Q: The target is proteinase inhibitor I78, or possibly one domain of it: MATKEQWPELAGKTGAEAQAAVKADRPDVEVQVMDEGSPCTMDYRTDRVRIFVNTDGKVSGTPMCG

The starting design is a 91-residue minibinder: SSAEEEAALRAMARELQEQYFLAMALRRAREAAPLSSAEIRRERRLVRRVKRMARQVRRHPAYERMSPQFKFILRQYERGLDRQLRELRRQ

Co-folded model of the target and the binder:
Amino acid sequence: MATKEQWPELAGKTGAEAQAAVKADRPDVEVQVMDEGSPCTMDYRTDRVRIFVNTDGKVSGTPMCG
Amino acid sequence: SSAEEEAALRAMARELQEQYFLAMALRRAREAAPLSSAEIRRERRLVRRVKRMARQVRRHPAYERMSPQFKFILRQYERGLDRQLRELRRQ
Repeated sequence: MATKEQWPELAGKTGAEAQAAVKADRPDVEVQVMDEGSPCTMDYRTDRVRIFVNTDGKVSGTPMCG
Repeated sequence: SSAEEEAALRAMARELQEQYFLAMALRRAREAAPLSSAEIRRERRLVRRVKRMARQVRRHPAYERMSPQFKFILRQYERGLDRQLRELRRQ
């Protein structure tokens, strides 16, 4: 199985649900749950998944490694 | 060259990142205390400038060669700035 790097199926889930799902699929990565529009760097890391949540607490965009 | 174009885009992205962090600092300051009209105007001007910078990054010749992660973060910046402008309209 190829290493999973994107989670399009998590769109619309809560941040907590998305974090749990990413950690279950990739226990090796650091998961950061962040508010949409919060300060974030444009660097690239293969061992990090940033999950952005909107004001409703739902995942915005597609969580992915980077 | 392709390498020179990518370096130029990355330099633009670093400047964009710095200005985005400044915009978010002004947003945070607004959440902490009532703003003067001058402060609201300052924040609005900066946010509009940062949005223009984000558009320049997206339109750059090297943009399509950047990683999906780079494009994803740019999209998050655009969403954050749009939200910030909506908040400022309510001031």

Where does it sit?

A: Its first and third helices cover the target's loop from Glu36 to Tyr44, strand residues Arg50 and Phe52, and the stretch from Ser60 to Gly66. All structures and outcomes here are computed, with nothing measured in a lab.

Q: Would the first trial, Met24Phe+Arg28Trp+Gln69Tyr, be a step backward?

A: No, a predicted step forward, and it becomes the working design. Tyr69 keeps glutamine's packing against the target's Tyr44, Met64 and Gly66, and trades a hydrogen bond to the Cys65 backbone for bonds to Arg50 and the Gly66 backbone. Phe24 covers target Pro39 as methionine does, while Trp28 finds no steady partner. No substitution can be credited alone.

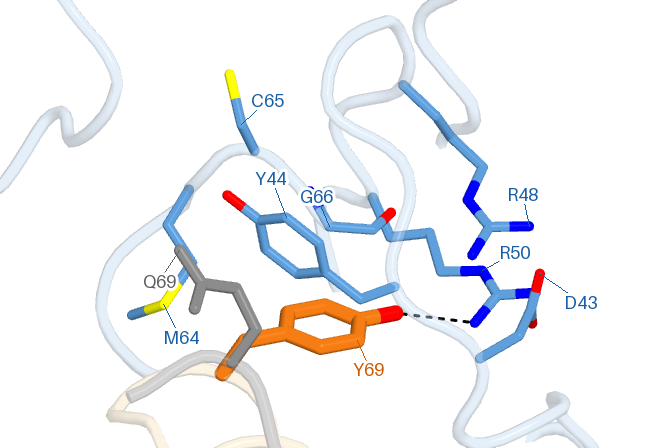
Gln69Tyr near target Tyr44, Arg50 and Gly66, with the old side chain gray, the new one orange and target residues blue. Throughout, dashed lines are the polar contacts of just the one model drawn; the discussion ignores those that don't recur across predictions.

Q: What would you expect from Phe24Leu+Tyr69Arg+Tyr77His?

A: Expect much weaker binding. No reliable pose emerges, so the cause is uncertain, though Arg69 might be repelled by the target's nearby Arg50.

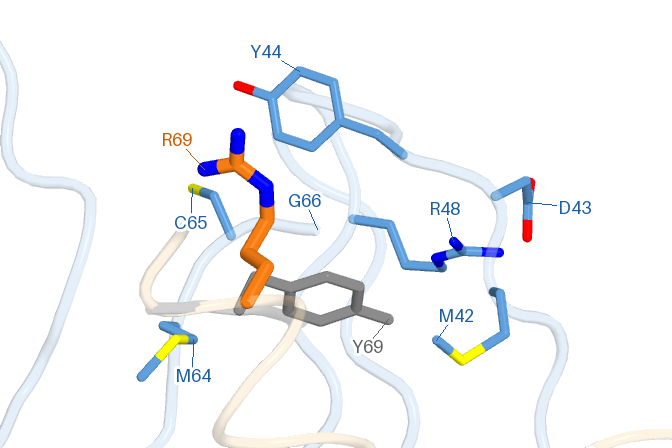
Tyr69Arg near target Asp43, Tyr44 and Met64.

Q: With Gln17Leu+Tyr69Met+Gln76Asn, does the binder become less sticky?

A: Yes, it is predicted to be less sticky. Leu17's side chain cannot make glutamine's hydrogen bond to the target's Met42 backbone. Met69 stays against target Tyr44 without bonding to Arg50, and Asn76 bonds to the target backbone at Gly37 and Ser38 instead of to Ser60. Any of these could contribute.

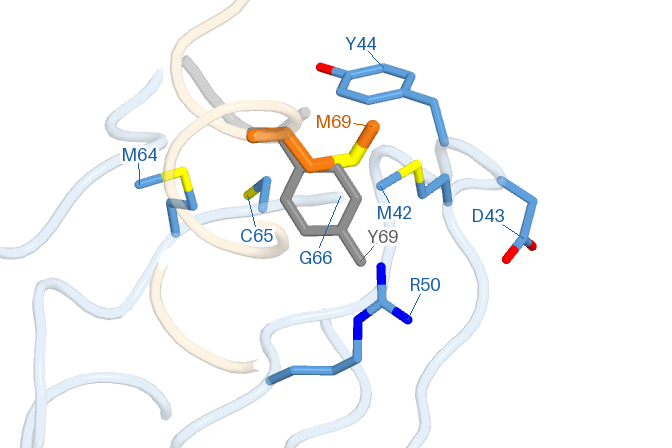
Tyr69Met near target Asp43, Tyr44 and Gly66.

Q: Tell me if Phe24Leu+Phe72Met+Arg83Phe compromises binding.

A: Yes, modelled binding suffers. Leu24 still meets target Pro39, and Met72 keeps the target's Phe52 and Met64 but loses Gly61 and Thr62. Phe83 has no lasting contact where arginine grazes target Glu36, so it may leave a greasy ring exposed.

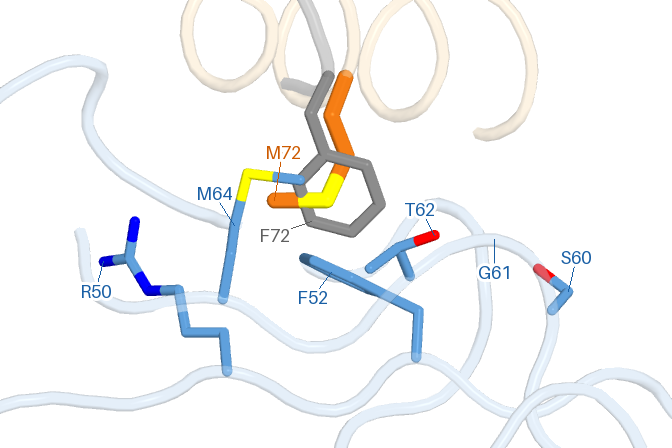
Phe72Met near target Phe52, Thr62 and Met64.

Q: Does Phe21Ile outperform the working design?

A: No, it is predicted to underperform. Phenylalanine spans the target's Pro39 and Cys40, whereas isoleucine reaches only Pro39. The binder's Gln17 also loses its hydrogen bond and Arg79 its salt bridge, suggesting that the shorter, branched side chain changes how the binder sits.

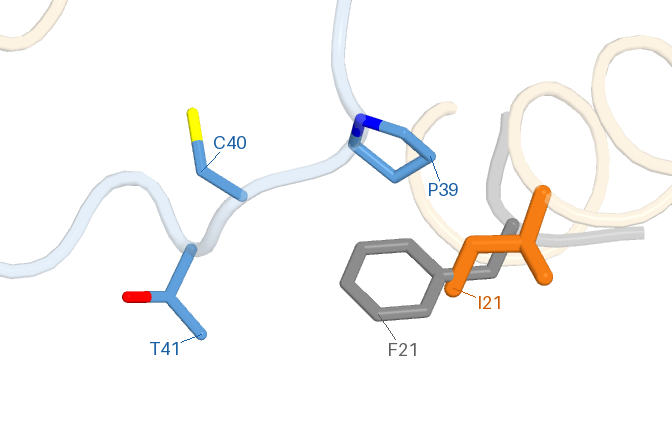
Phe21Ile near target Pro39, Cys40 and Thr41.

Q: Should I expect Phe21Leu+Pro68Glu+Phe72Glu to leave binding intact, or change it?

A: Expect it to stay about the same, so the working design stands. Leu21 loses target Cys40, and Glu68 only brushes the surface. Glu72 gives up most of the ring's packing but hydrogen-bonds to the target's Thr62 backbone. Gains and losses may cancel.

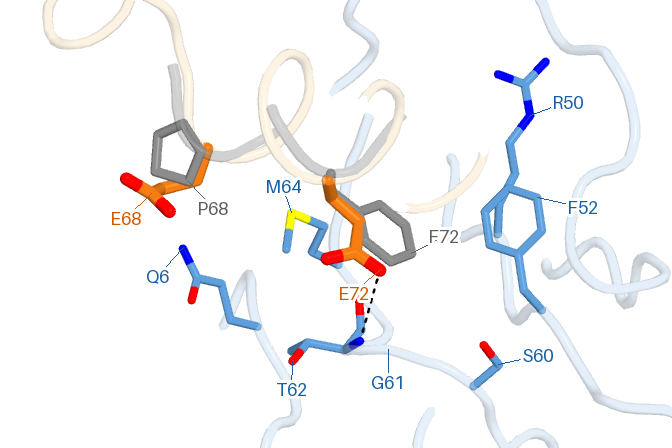
Phe72Glu and Pro68Glu near target Gln6, Thr62 and Met64.

Q: Would Ile73Ala+Arg79Lys+Arg83Phe be a step backward?

A: Yes, predicted binding worsens sharply, leaving no trustworthy pose. Alanine is probably too small to replace Ile73 against the target's Cys40, Met42 and Phe52, and lysine may not reproduce Arg79's links to target Glu36 and Ser60.

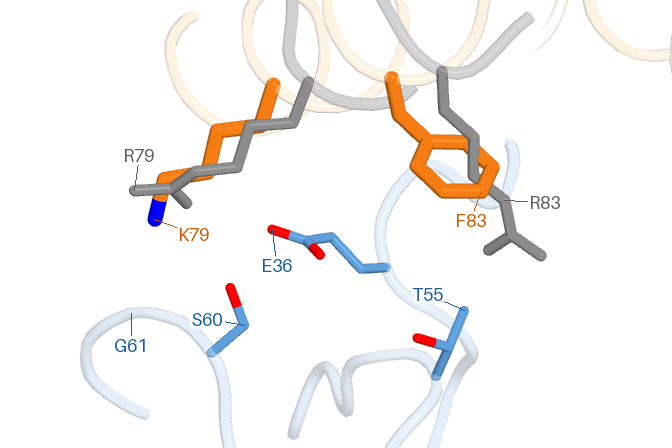
Arg79Lys and Arg83Phe near target Glu36, Thr55 and Ser60.

Q: What would you expect from Gln17Trp?

A: Expect weaker binding. Glutamine rests on the target's Thr41 and bonds to its Met42 backbone. Tryptophan bonds to the target's Cys40 backbone instead, and binder Phe21 loses that residue, perhaps crowded by the bulky indole.

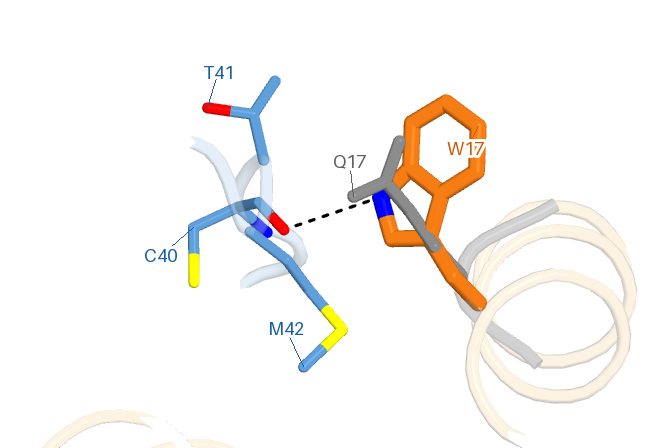
Gln17Trp near target Cys40, Thr41 and Met42.

Q: Does Arg79Asp make the binder less sticky?

A: Yes, far less sticky in the prediction, which cannot place the binder with confidence. Arg79 forms a salt bridge with target Glu36 and a hydrogen bond with Ser60. Short, negative aspartate likely forfeits both and repels the glutamate.

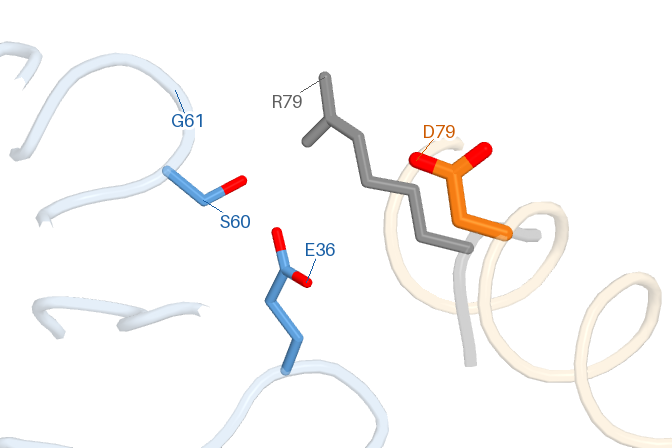
Arg79Asp near target Glu36, Ser60 and Gly61.

Q: Tell me if Tyr20His+Tyr69Ile+Gln76Ile compromises binding.

A: Yes, computed binding weakens. His20 only skims the loop where tyrosine bonds to the target's Gly37 backbone. The isoleucines preserve packing, but Ile69 cannot bond to target Arg50 or Gly66, nor Ile76 to target Ser60. Shedding these polar contacts together may be the cost.

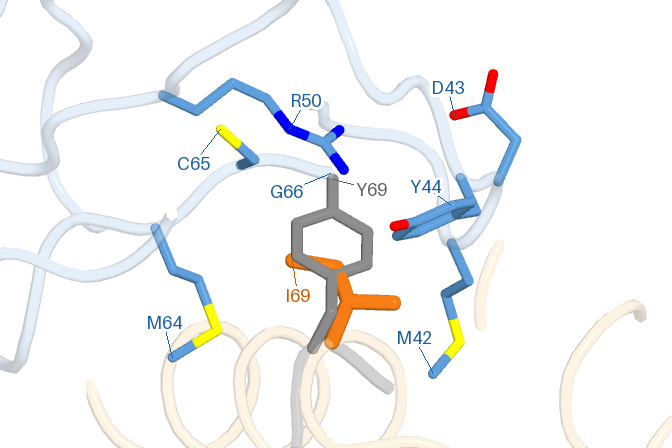
Tyr69Ile near target Tyr44, Arg50 and Met64.

Q: Does Phe21Arg+Phe24Leu+Tyr69Phe outperform the working design?

A: No, it is expected to underperform. Arg21 abandons the target's Pro39 and Cys40, although Leu24 stays on that proline. Phe69 still lies against target Tyr44 but loses tyrosine's hydrogen bonds. A charged side chain plausibly suits the proline patch poorly, but this trial does not isolate it.

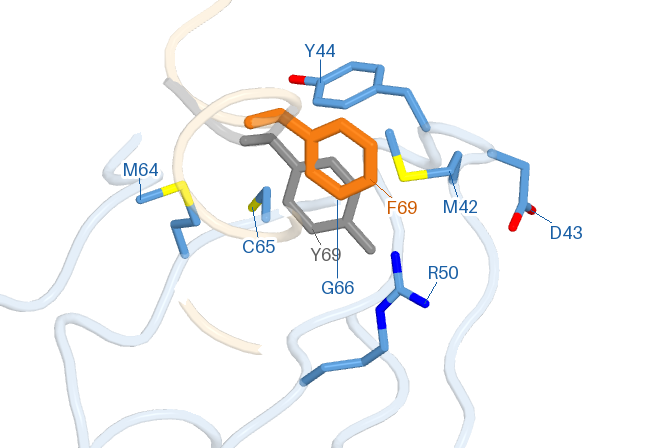
Tyr69Phe near target Met42, Tyr44 and Arg50.

Q: Should Gln17His+Phe24Gln+Phe72Met leave binding intact, or change it?

A: Predicted binding stays roughly intact, and the substitutions are not kept. His17 shifts the backbone hydrogen bond from target Met42 to Cys40, Gln24 still covers target Pro39, and Met72 packs less widely than phenylalanine. New bonds from binder Gln76 to the target's Gly37 and Ser60 backbones may compensate.

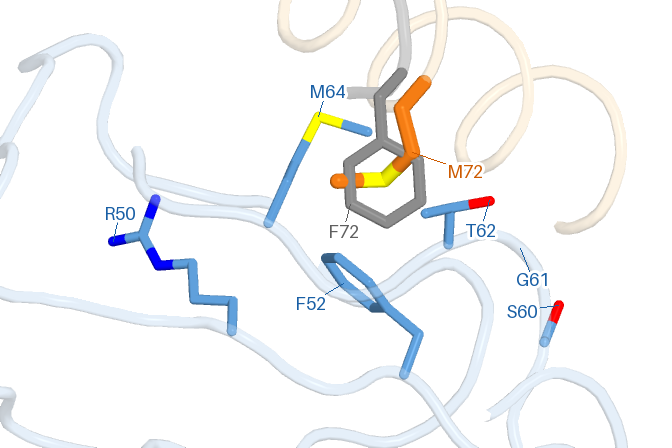
Phe72Met near target Phe52, Gly61 and Met64.

Q: Would Ala13Phe+Phe24Thr+Gln76Leu be a step backward?

A: Yes, predicted binding worsens greatly, and there is no dependable arrangement from which to read new contacts. Phe13 might be too bulky where alanine sits against target Met42. Thr24 offers less surface to target Pro39, and leucine's side chain cannot make Gln76's hydrogen bond to target Ser60. Which of these matters most is unresolved.

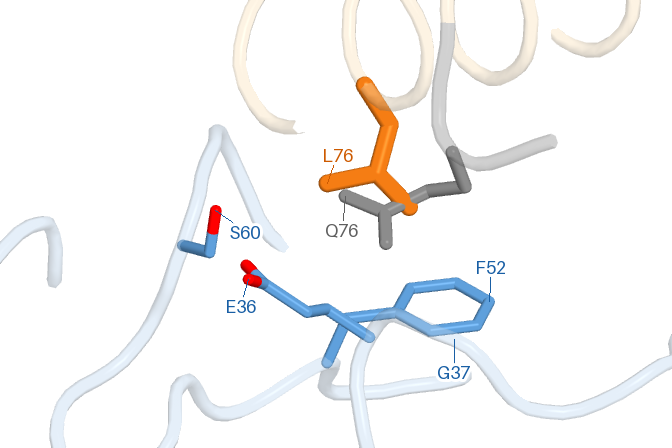
Gln76Leu near target Gly37, Phe52 and Ser60.

Q: What would you expect from Phe72Gln?

A: Expect stronger binding, and the substitution joins the working design. The ring's broad packing across the target's Phe52, Gly61, Thr62 and Met64 gives way to a hydrogen bond with the Thr62 backbone. Glutamate makes that bond too, suggesting that this stretch of backbone welcomes a polar partner. Binder Gln76 also moves its bond from target Ser60 to the Gly37 backbone, and binder Pro68 settles against target Met64.

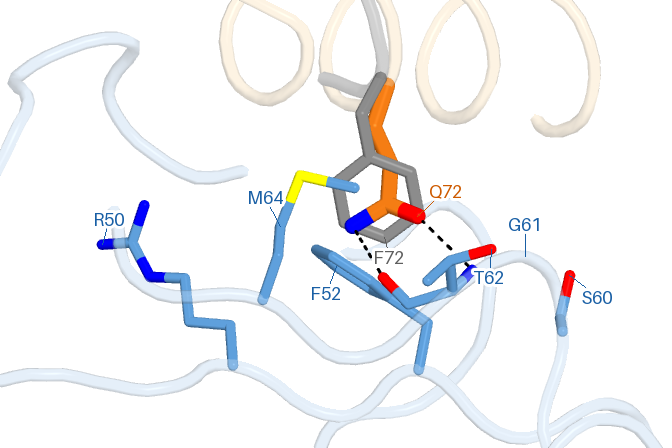
Phe72Gln near target Phe52, Thr62 and Met64.

Q: With Tyr20Phe+Tyr69Met+Tyr77Trp, does the binder become less sticky?

A: No, it is predicted to be stickier, and all three enter the working design. Phe20 gives up the hydroxyl's bond to the target's Gly37 backbone and lies on its Ser38 and Pro39. Met69 drops the bonds to target Asp43 and Arg50 and nestles among target Met42, Tyr44 and Gly66. Trp77 keeps tyrosine's bond to the target's Cys40 backbone and its contact with Met42. Since hydrogen bonds are lost, a snugger nonpolar fit may be responsible, though Met69 also appears in an earlier combination that fares worse.

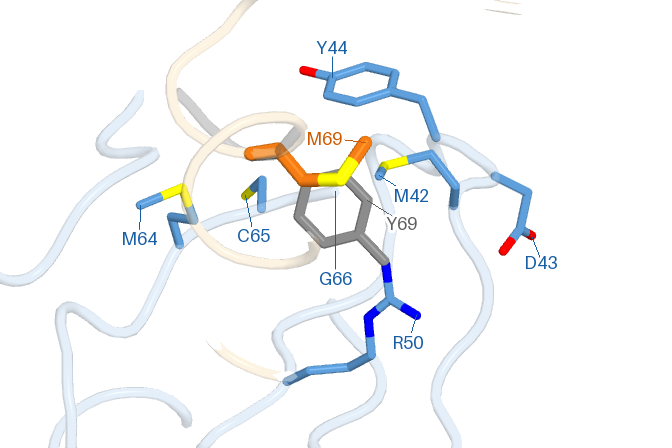
Tyr69Met near target Met42, Tyr44 and Gly66.

Q: Tell me if Phe20Tyr+Phe70Tyr+Gly80Ala compromises binding.

A: Yes, modelled binding is compromised. Tyr20 and Tyr70 add hydrogen bonds to the target backbone at Gly37 and Met42, while Ala80 finds no lasting partner. But binder Met69 leaves target Tyr44, and binder Trp77 shifts its bond from the target's Cys40 backbone to that of Ser38. The added bonds may come at the expense of the surrounding fit.

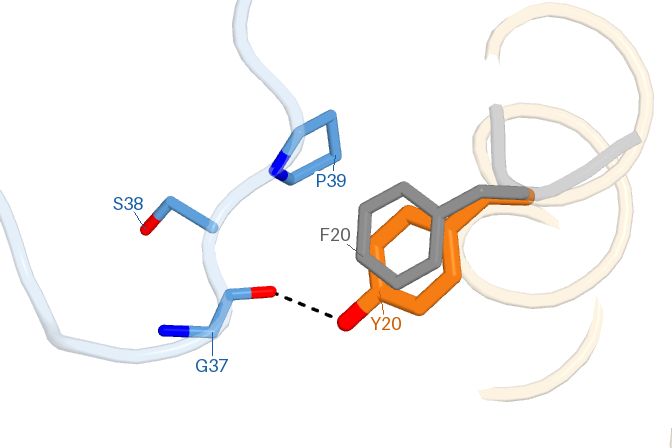
Phe20Tyr near target Gly37, Ser38 and Pro39.

Q: Does Phe24Met outperform the working design?

A: No, they are predicted to perform alike, so Phe24 stays. Both side chains cover target Pro39, which suggests that this contact does not need an aromatic ring.

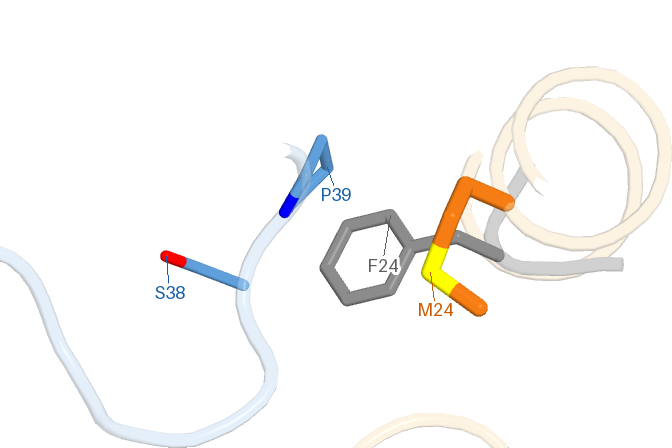
Phe24Met near target Ser38 and Pro39.

Q: Which design comes out best overall?

A: The one carrying Tyr20Phe+Met24Phe+Arg28Trp+Gln69Met+Phe72Gln+Tyr77Trp relative to the start. It is predicted to bind far better than the starting design, with a confidently modelled interface. Its sequence is: SSAEEEAALRAMARELQEQFFLAFALRWAREAAPLSSAEIRRERRLVRRVKRMARQVRRHPAYERMSPMFKQILRQWERGLDRQLRELRRQ

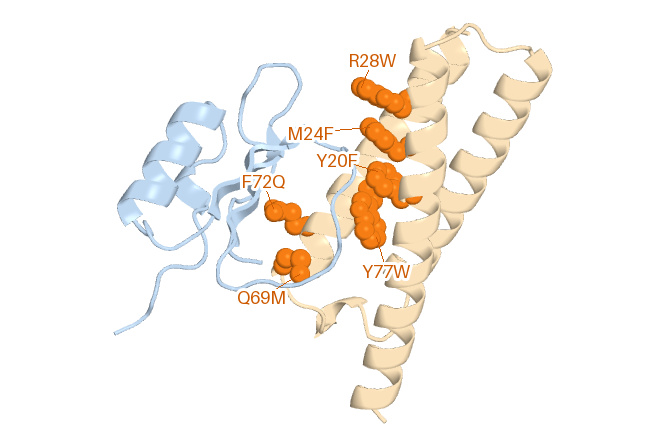
The whole final complex, with the target pale blue, the binder pale orange and the side chains that differ from the start as orange spheres.

Q: So what does this target want from a binder?

A: The predictions favor nonpolar cover for the target's Pro39, Cys40, Met42 and Tyr44, together with well-placed hydrogen bonds to its exposed backbone. On the binder's first helix, that means phenylalanines at 20 and 21 and a moderately sized polar residue such as glutamine at 17, while 24 accepts methionine or phenylalanine.

On the third helix, they favor Met69, Phe70, Ile73 and Trp77 around the target's Met42, although none of these is tested alone. Glutamines at 72 and 76 reach the target backbone at Thr62 and Gly37, and Arg79 pairs with target Glu36.

They argue most clearly against aspartate at binder position 79, isoleucine at 21 and tryptophan at 17. Less certainly, because the substitutions come in groups, they disfavor shrinking Ile73, putting arginine at 21 or 69, and making 76 nonpolar. Extra hydrogen bonds do not appear to help when they disturb the packing around them.